A binder for this site on small ribosomal subunit protein bS20 from Chloroflexota has to cover greasy helical side chains while accommodating the charged and polar groups around them, which are costly to bury without a partner. The binder here is a nanobody, numbered sequentially along its chain. All structures are modelled, and every effect on binding is a prediction drawn from them, not a measurement.

Target sequence: MPNRKQGNKAARTAERKRLRNRLVRRSVKTLVTKAKSAVDAREESAYQKTKLAISSVDKAVSKGVIHRNKGARLKSLLMRNLGKGQGATG

Starting nanobody: QVQLQESGGGLVQAGGSLRLSCAASGTTISTYNSGWYRQAPGKEREFVAAIYRDGWTIYADSVKGRFTISRDNAKNTVYLQMNSLKPEDTAVYYCAVSTSNFPSRRGYDYWGQGTQVTVSS

In silico complex, binder last:
């Protein structure tokens, strides 16, 4: 068992990691929501916001904050939404 | 004067393939985001595929996995490779370009005149 001093440092390190992971997940959710909203509103920035959201998903997967399968699902959804937003008429 | 000319349409059996071309003149195609749209009789024009200036591509759900958009900057041309064609792919296909990163359906700068694709069962 770790001694009291080592245990306290390990607990603080684990807490910092939990907080970081929560912030990353929250940031990804925010960017995904903003990308979808921009597509729905037909904003000029929808393409750039979609790319930003996809990048944030990839980074979260690389950091192990989001599972690979969830990342793939989110990216597929983002690309599908962008395609629907391109419209059917000119 | 910017012009877009589609070619490569025609009659094809279901399951077949066609490659559409969109040759640009009076401009450099790589400075635009480019897209393919189609319109079947009695229906609204619908999005098929787009390729952005940076090469990023997107597709409508109905064509994903069967169609591939690409660009050849040296030939100033955008392509649509259409594989595993179905009768519901029958339409006039239009290419369009825009300086906008996310053009609305009315926001495209230039449109081609269209090429007919007919897929028989």
């Amino acid at each position: 068992m770790p001694n009291r001093k080592q245990g306290n440092k390990a607990a603080r390190t684990a807490e910092r990691k939990r907080l970081r992971n929560r912030l990353v997940r929250r940031s990804v959710k925010t960017l995904v929501t903003k990308a979808k909203s921009a597509v729905d509103a037909r904003e000029e920035s929808a393409y750039q916001k979609t790319k930003l959201a996809i990048s944030s998903v990839d980074k979260a997967v690389s950091k192990g904050v989001i599972h690979r399968n969830k990342g793939a699902r989110l990216k597929s959804l983002l690309m599908r939404n962008l395609g629907k937003g391109q419209g059917a008429t000119g | 004067q910017v012009q877009l000319q589609e070619s490569g349409g025609g009659l094809v059996q279901a399951g077949g393939s066609l490659r559409l071309s969109c040759a640009a003149s009076g401009t450099t195609i790589s400075t635009y985001n480019s897209g393919w749209y189609r319109q079947a009789p009695g229906k609204e024009r619908e999005f098929v595929a787009a390729i952005y200036r940076d090469g990023w591509t997107i597709y409508a759900d109905s064509v994903k996995g069967r169609f591939t958009i690409s660009r050849d900057n040296a030939k100033n041309t955008v392509y649509l490779q259409m594989n595993s064609l179905k009768p519901e792919d029958t339409a006039v296909y239009y290419c369009a370009v825009s300086t906008s990163n996310f053009p609305s359906r009315r926001g495209y700068d230039y449109w081609g005149q269209g090429t007919q694709v007919t897929v028989s069962s």

Initially, the binder's CDR2 lies against target Tyr47, Lys51 and neighbouring hydrophobic residues, while CDR3 spans target Val39 to Thr89. In the binder's framework, Tyr37 hydrogen-bonds to the target Gln86 backbone, Phe47 rests on target Gly83 and Gln86, and Asp61 forms a salt bridge with target Arg80. Each variant is made from, and compared with, the best design so far, called the working design. Substitutions always refer to the binder.

The first variant is Ser100Arg/Asn101Asp/Ser104Gly/Arg105Ala, in CDR3. Ser100 and the Asn101 backbone hydrogen-bond to target Glu44, Asn101 touches target Tyr47, and Ser104 has no steady partner. Arg105 lies against target Thr89, near the like charge of target Arg42. According to the prediction, the set makes the binder better at holding the target, and it becomes the working design. The Glu44 bonds disappear, but Asp101 bonds to target Gln48, and the Gly104 and Ala105 backbones bond to target Gln86, with Ala105 also reaching target Ala88. Relieved repulsion and a closer backbone fit may both contribute.

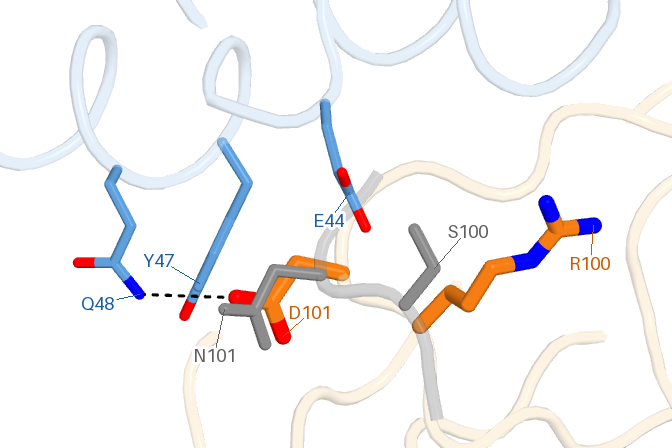
Asn101Asp and Ser100Arg near target Glu44, Tyr47 and Gln48, with old side chains gray, new ones orange and target residues blue. Dashes in these pictures mark polar contacts in a single prediction; the text counts only contacts that most of the models share.

Tyr52Thr/Arg100Ser/Pro103Ile/Ala105Arg alters both loops. Tyr52 leans on target Tyr47 and hydrogen-bonds to target Gln86, which Pro103 grazes and the Ala105 backbone binds; Arg100 has no steady contact. In the model, this mutant looks like a large step backward. No reliable complex emerges. Losing the ring at 52 and restoring the positive charge at 105 are both plausible causes.

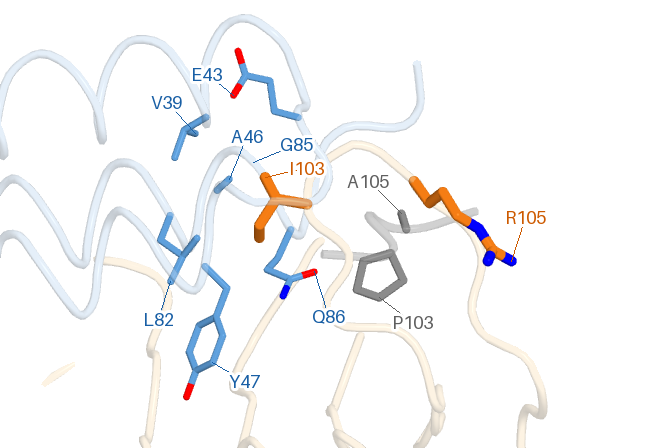
Pro103Ile and Ala105Arg superimposed on the earlier pose, near target Tyr47, Leu82 and Gln86.

In Asp54Asn/Phe102Glu/Ala105Pro/Tyr108Arg, Asp54 is the partner of target Tyr47 and Lys51, and Phe102 nestles among target Val39, Arg42, Ala46, Leu82, Gly85 and Gln86. Ala105 supplies backbone bonds, and Tyr108 brushes target Gln86. Compared with the working design, the set is predicted to reduce affinity sharply. Its placement is uncertain, perhaps because glutamate brings charge into a largely nonpolar patch, asparagine cannot form a salt bridge, and proline lacks a backbone NH.

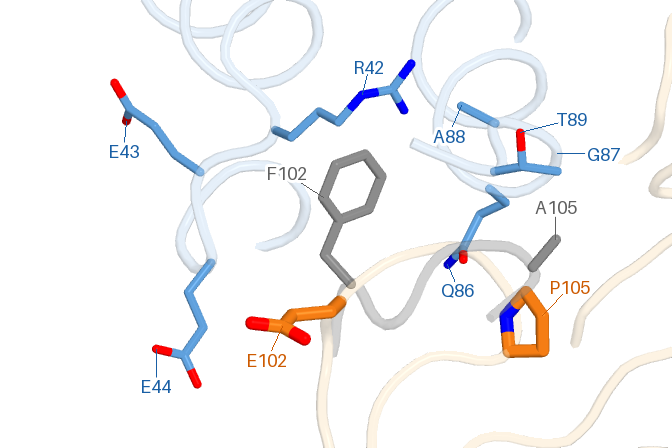
Phe102Glu and Ala105Pro overlaid on the earlier pose, near target Arg42, Glu44 and Gln86.

Tyr52Phe/Asp54Thr/Ile58Leu/Asp101Gly changes three polar residues that touch target Tyr47, along with Ile58, which contacts target Leu82. The prediction has the binder holding the target far less well. No convincing arrangement is found. The side chains that bond to target Gln86, Lys51 and Gln48 all lose their polar partners' groups or charge together, so no single change can be blamed.

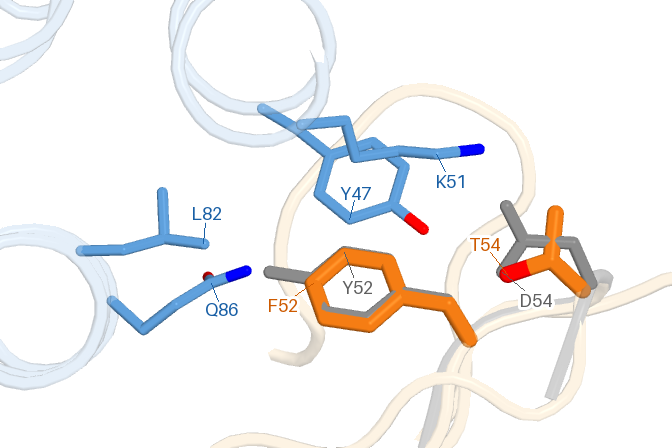
Asp54Thr and Tyr52Phe set on the earlier pose, beside target Tyr47, Lys51, Leu82 and Gln86.

Asp101Glu lengthens the CDR3 acid that touches target Tyr47 and hydrogen-bonds to target Gln48. The modelled result looks like a wash, and Asp101 stays. Glu101 keeps both contacts and adds a backbone bond to target Glu44, suggesting room for a longer acid but no net benefit.

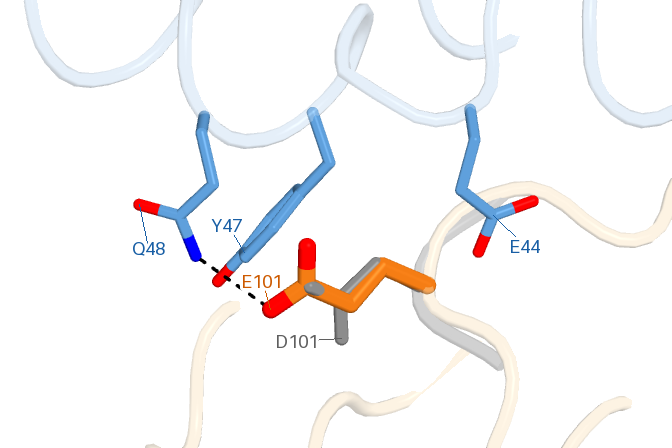
Asp101Glu with target Glu44, Tyr47 and Gln48.

Asp54Leu replaces the CDR2 carboxylate that hydrogen-bonds to target Tyr47 and forms a salt bridge with target Lys51. It is predicted to reduce affinity greatly relative to the working design. The binder finds no dependable position. Leucine is similarly branched but can make neither interaction, which points to a need for polar chemistry here.

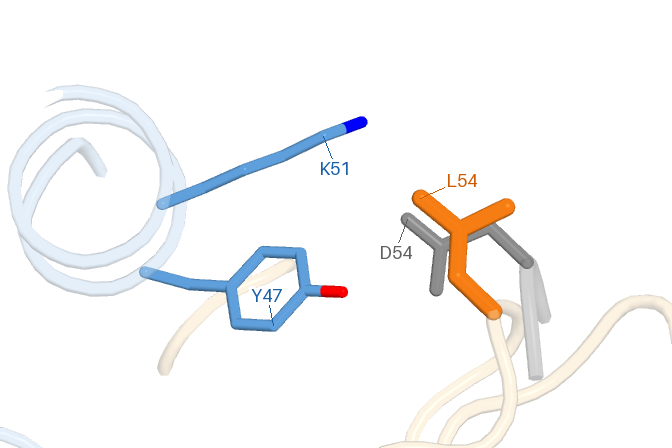
Asp54Leu beside target Tyr47 and Lys51.

Tyr52His/Ile58Val/Pro103Val/Gly104Ser changes three residues that meet target Gln86, plus Ile58 against target Leu82. By prediction, the binder becomes worse at holding the target. His52 touches and hydrogen-bonds to target Tyr47, Val58 still meets Leu82, and Val103 still skims Gln86. However, neither His52 nor Ser104 bonds to Gln86, a likely source of the decline.

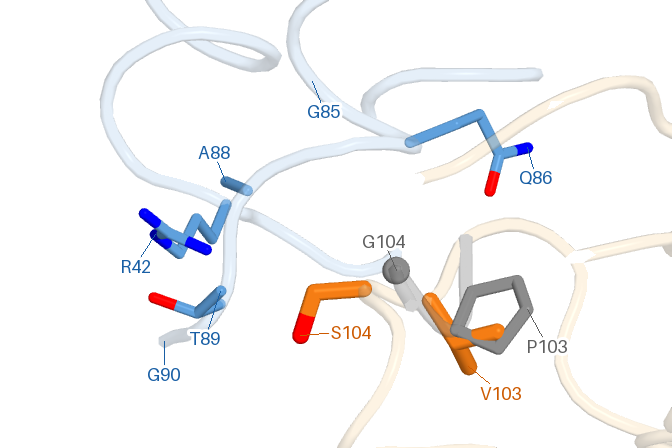
Gly104Ser and Pro103Val near target Arg42, Gln86, Ala88 and Thr89.

Asp54Lys/Gly104Val reverses the charge facing target Lys51 and adds a side chain where the CDR3 backbone bonds to target Gln86. Computationally, this looks like a major setback. The complex is poorly defined. Lysine would be expected to repel Lys51, and valine may crowd the close backbone approach.

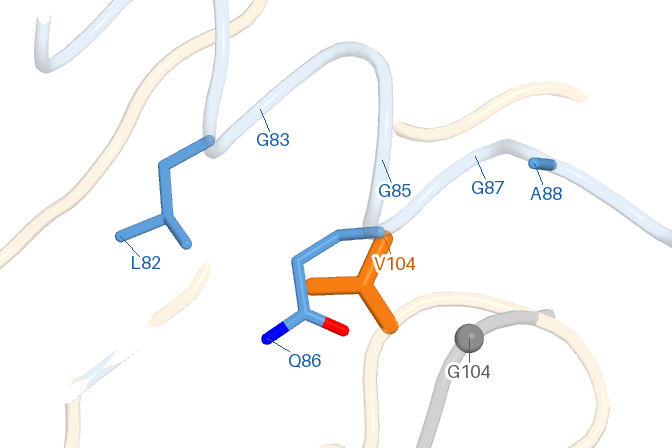
Gly104Val superimposed on the earlier pose, near target Gly85, Gln86 and Gly87.

Tyr52Leu/Trp56Phe/Pro103Tyr/Gly104Thr again changes the three residues beside target Gln86, together with Trp56, which covers target Tyr47, Lys51, Ile54 and Met79. Predicted affinity falls far below that of the working design. No trustworthy structure results. Removing the ring at 52 or enlarging the CDR3 turn could be responsible, but the effects cannot be separated.

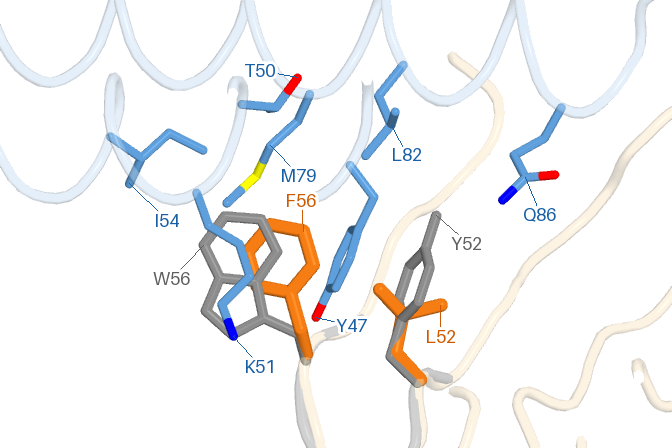
Trp56Phe and Tyr52Leu overlaid on the earlier pose, near target Tyr47, Ile54, Met79 and Gln86.

Arg106Asn shortens a CDR3 residue that lies against target Thr89 and hydrogen-bonds to its backbone. According to the prediction, the binder is no better or worse at holding the target, so Arg106 is kept. Asn106 retains the contact without the bond, and binder Ile58 now touches target Met79. The bond at this edge of the site seems to matter little.

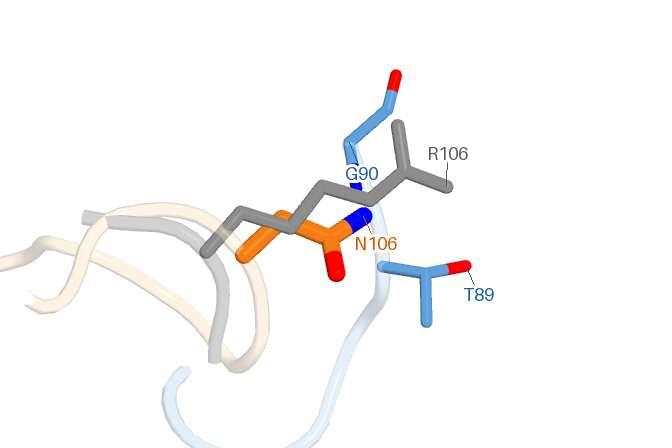
Arg106Asn with target Thr89 and Gly90.

Tyr52Phe/Trp56Leu/Ile58Trp/Ala105Trp reshapes the CDR2 face covering target Tyr47, Met79 and Leu82, and enlarges the residue whose backbone binds target Gln86 and Ala88. The mutant looks much poorer in the model. It has no well-supported binding mode. Two new indoles may not fit, while leucine at 56 offers less flat surface.

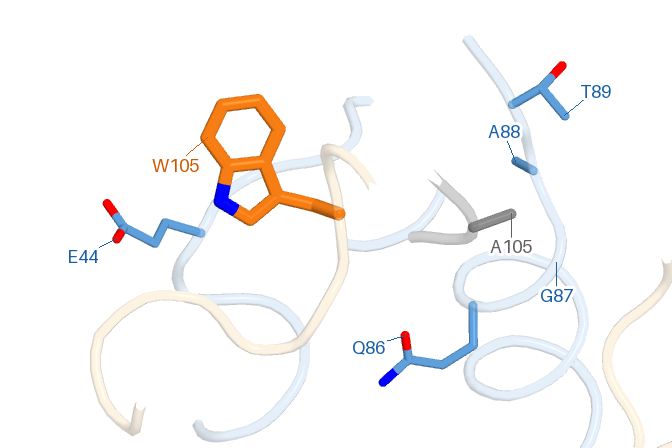
Ala105Trp set on the earlier pose, near target Gln86, Ala88 and Thr89.

Trp56Phe/Ile58Glu/Phe102Asn/Arg106Tyr changes the contacts of Trp56 with target Ile54 and Met79, of Ile58 and Phe102 with target Leu82, and of Arg106 with target Thr89. Against the working design, the set is predicted to cut affinity severely. The model cannot place the binder with confidence, plausibly because two hydrophobic neighbours of Leu82 become polar.

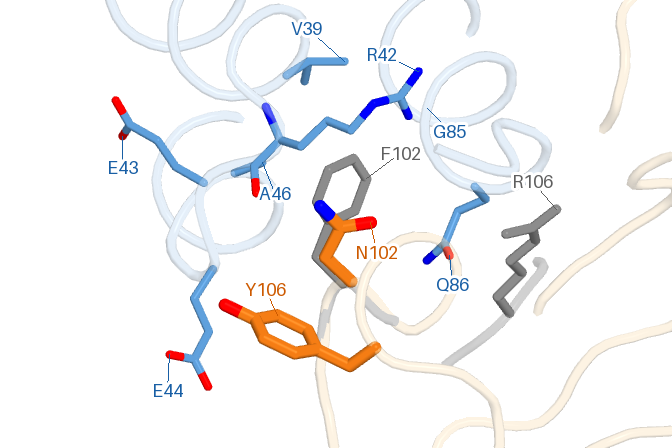
Phe102Asn and Arg106Tyr superimposed on the earlier pose, near target Val39, Arg42, Ala46 and Gln86.

Asp54Glu adds one methylene to the acid that engages target Tyr47 and Lys51. The prediction makes the binder far worse at holding the target. No credible complex forms. Charge alone is apparently insufficient: aspartate's shorter reach probably positions the carboxylate for both partners, consistent with the losses in every variant that replaces it.

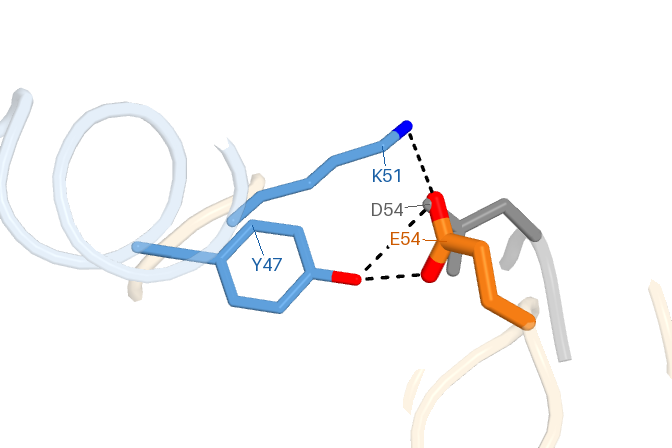
Asp54Glu beside target Tyr47 and Lys51.

Tyr52Trp enlarges the CDR2 ring that leans on target Tyr47 and hydrogen-bonds to target Gln86. The modelled mutant looks like an improvement and becomes the working design. Trp52 lies across target Tyr47, Leu82 and Gln86. Binder Tyr108 gains a bond to Gln86, while Gly104 loses one. Broader nonpolar coverage seems to outweigh the lost tyrosine hydroxyl.

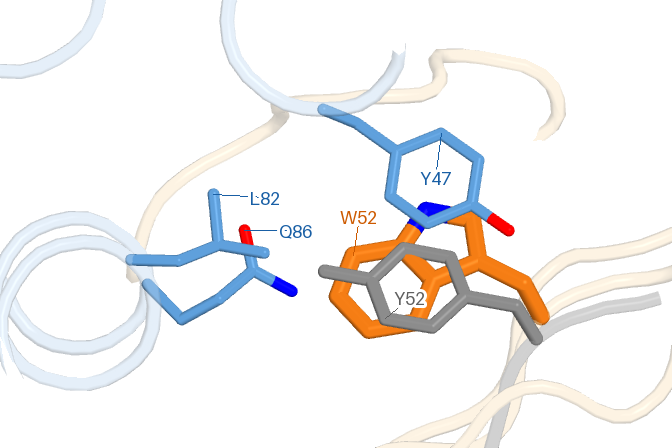
Tyr52Trp with target Tyr47, Leu82 and Gln86.

Trp56Phe/Thr99Arg shrinks the ring now touching target Tyr47, Lys51, Ile54, Met79 and Leu82, and changes a CDR3 residue with no steady partner. Compared with the working design, the pair is predicted to enhance affinity, and both substitutions are carried forward. Phe56 keeps target Tyr47, Ile54 and Met79, Arg99 makes no lasting contact, and the Gly104 bond to target Gln86 returns. A smaller ring may fit better beside Trp52, though Arg99 could act indirectly. The earlier losses involving Phe56 came with Tyr52 or Leu52 and with other changes.

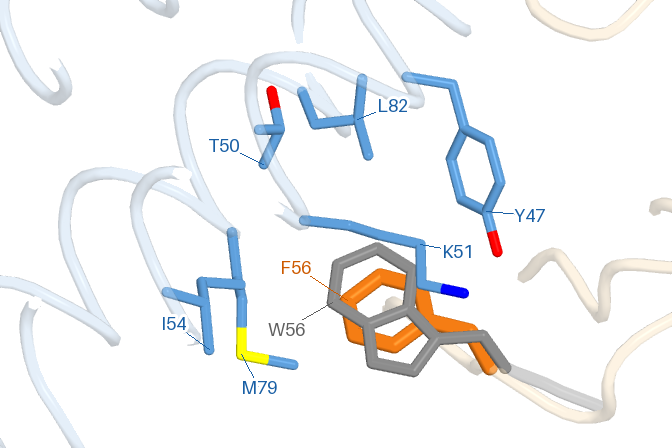
Trp56Phe near target Tyr47, Lys51, Ile54, Met79 and Leu82.

Trp52Ile/Phe102Thr removes two rings that share target Leu82 and Gln86, with Phe102 also reaching target Val39 and Ala46. According to the prediction, the binder holds the target much less well. Ile52 retains only target Tyr47, and Thr102 makes just glancing contacts. Binder Phe56 and Ile58 find new neighbours, but Asp54 loses its bond to target Tyr47 and Asp61 its bridge to target Arg80. The smaller side chains probably leave the interface underfilled, letting it shift.

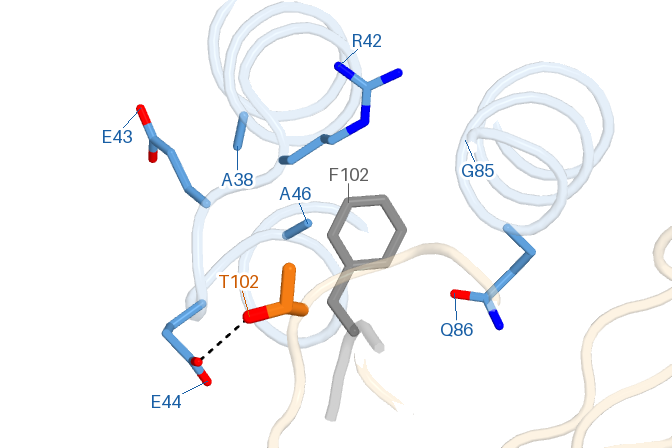
Phe102Thr near target Arg42, Glu44, Ala46 and Gln86.

Thr57Ile changes a CDR2 residue that only brushes target Met79. In the model, it looks like a large step backward. The binder adopts a different pose, in which Ile57 has no steady target contact. The contacts do not explain this result.

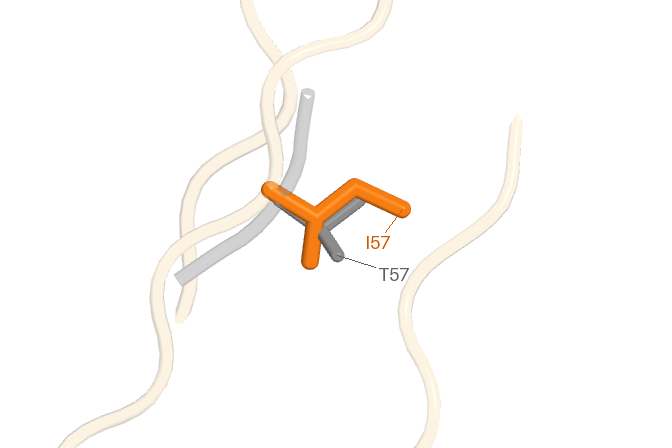
Thr57Ile with the old binder superimposed on the new pose, and no target residue close enough to draw.

Asp101Gly removes the side chain from a residue that now rests on target Tyr47 and bonds through its backbone to target Glu44. Relative to the working design, it is predicted to reduce affinity steeply. The binding geometry becomes uncertain. Since asparagine and glutamate also support a modelled complex, glycine probably sacrifices the Tyr47 contact or loosens the loop.

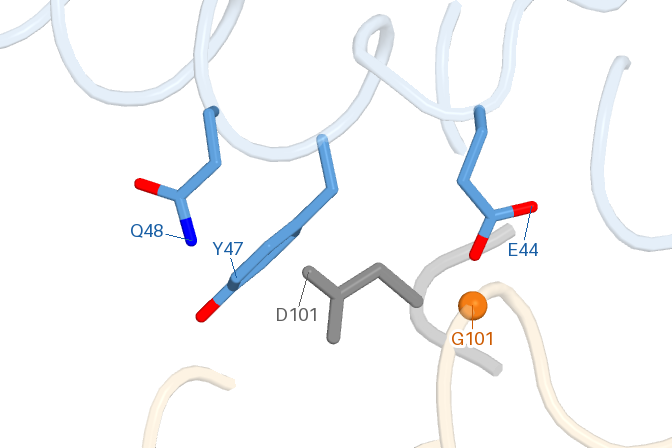
Asp101Gly overlaid on the earlier pose, with target Glu44, Tyr47 and Gln48.

Tyr108Gly strips away the CDR3 side chain that hydrogen-bonds to target Gln86. The prediction leaves the binder far worse at holding the target. No reliable docking remains. Besides supplying the bond, the ring may brace CDR3.

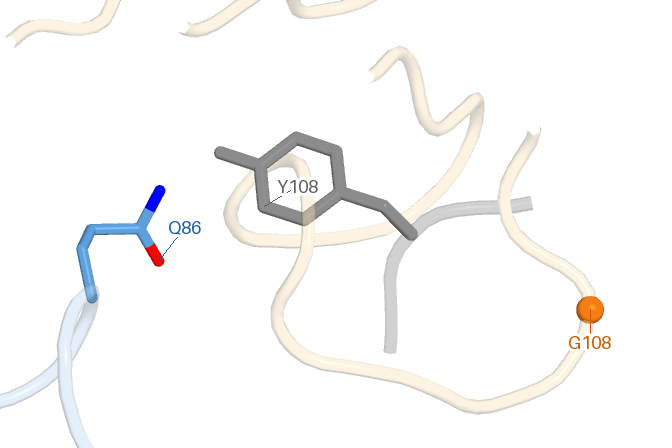
Tyr108Gly set on the earlier pose, with target Gln86.

The best design overall is Tyr52Trp/Trp56Phe/Thr99Arg/Ser100Arg/Asn101Asp/Ser104Gly/Arg105Ala. It is predicted to bind far better than the starting nanobody, with moderate confidence in its interface, where binder Arg100 now forms a salt bridge with target Glu44.

Final sequence: QVQLQESGGGLVQAGGSLRLSCAASGTTISTYNSGWYRQAPGKEREFVAAIWRDGFTIYADSVKGRFTISRDNAKNTVYLQMNSLKPEDTAVYYCAVSRRDFPGARGYDYWGQGTQVTVSS

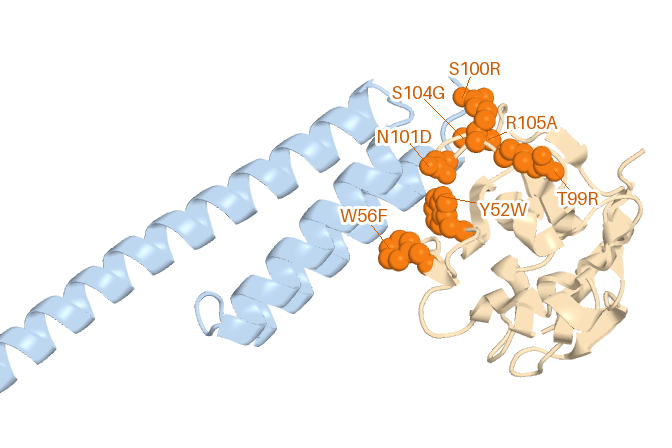
The final complex, with the target pale blue, the binder pale orange and side chains that differ from the start as orange spheres.

The predictions favor aromatic coverage of the target's helices: tryptophan at binder position 52 across target Tyr47, Leu82 and Gln86, phenylalanine at 56 against target Ile54 and Met79, and phenylalanine at 102 among target Val39, Ala46 and Leu82, supported by hydrophobic Ile58. They favor aspartate specifically at 54, facing target Tyr47 and Lys51, whereas 101 accepts either acid and 106 tolerates asparagine. Target Gln86 is best surrounded by binder Tyr37, Phe47, Tyr108 and the backbone of the small residues Gly104 and Ala105, with binder Asp61 paired to target Arg80 nearby. The clearest substitutions to avoid are leucine or glutamate at 54, isoleucine at 57, and glycine at 101 or 108. Nonaromatic residues at 52, polar ones at 102 and bulky ones at 104 or 105 also appear unfavorable, although that evidence comes only from combined substitutions.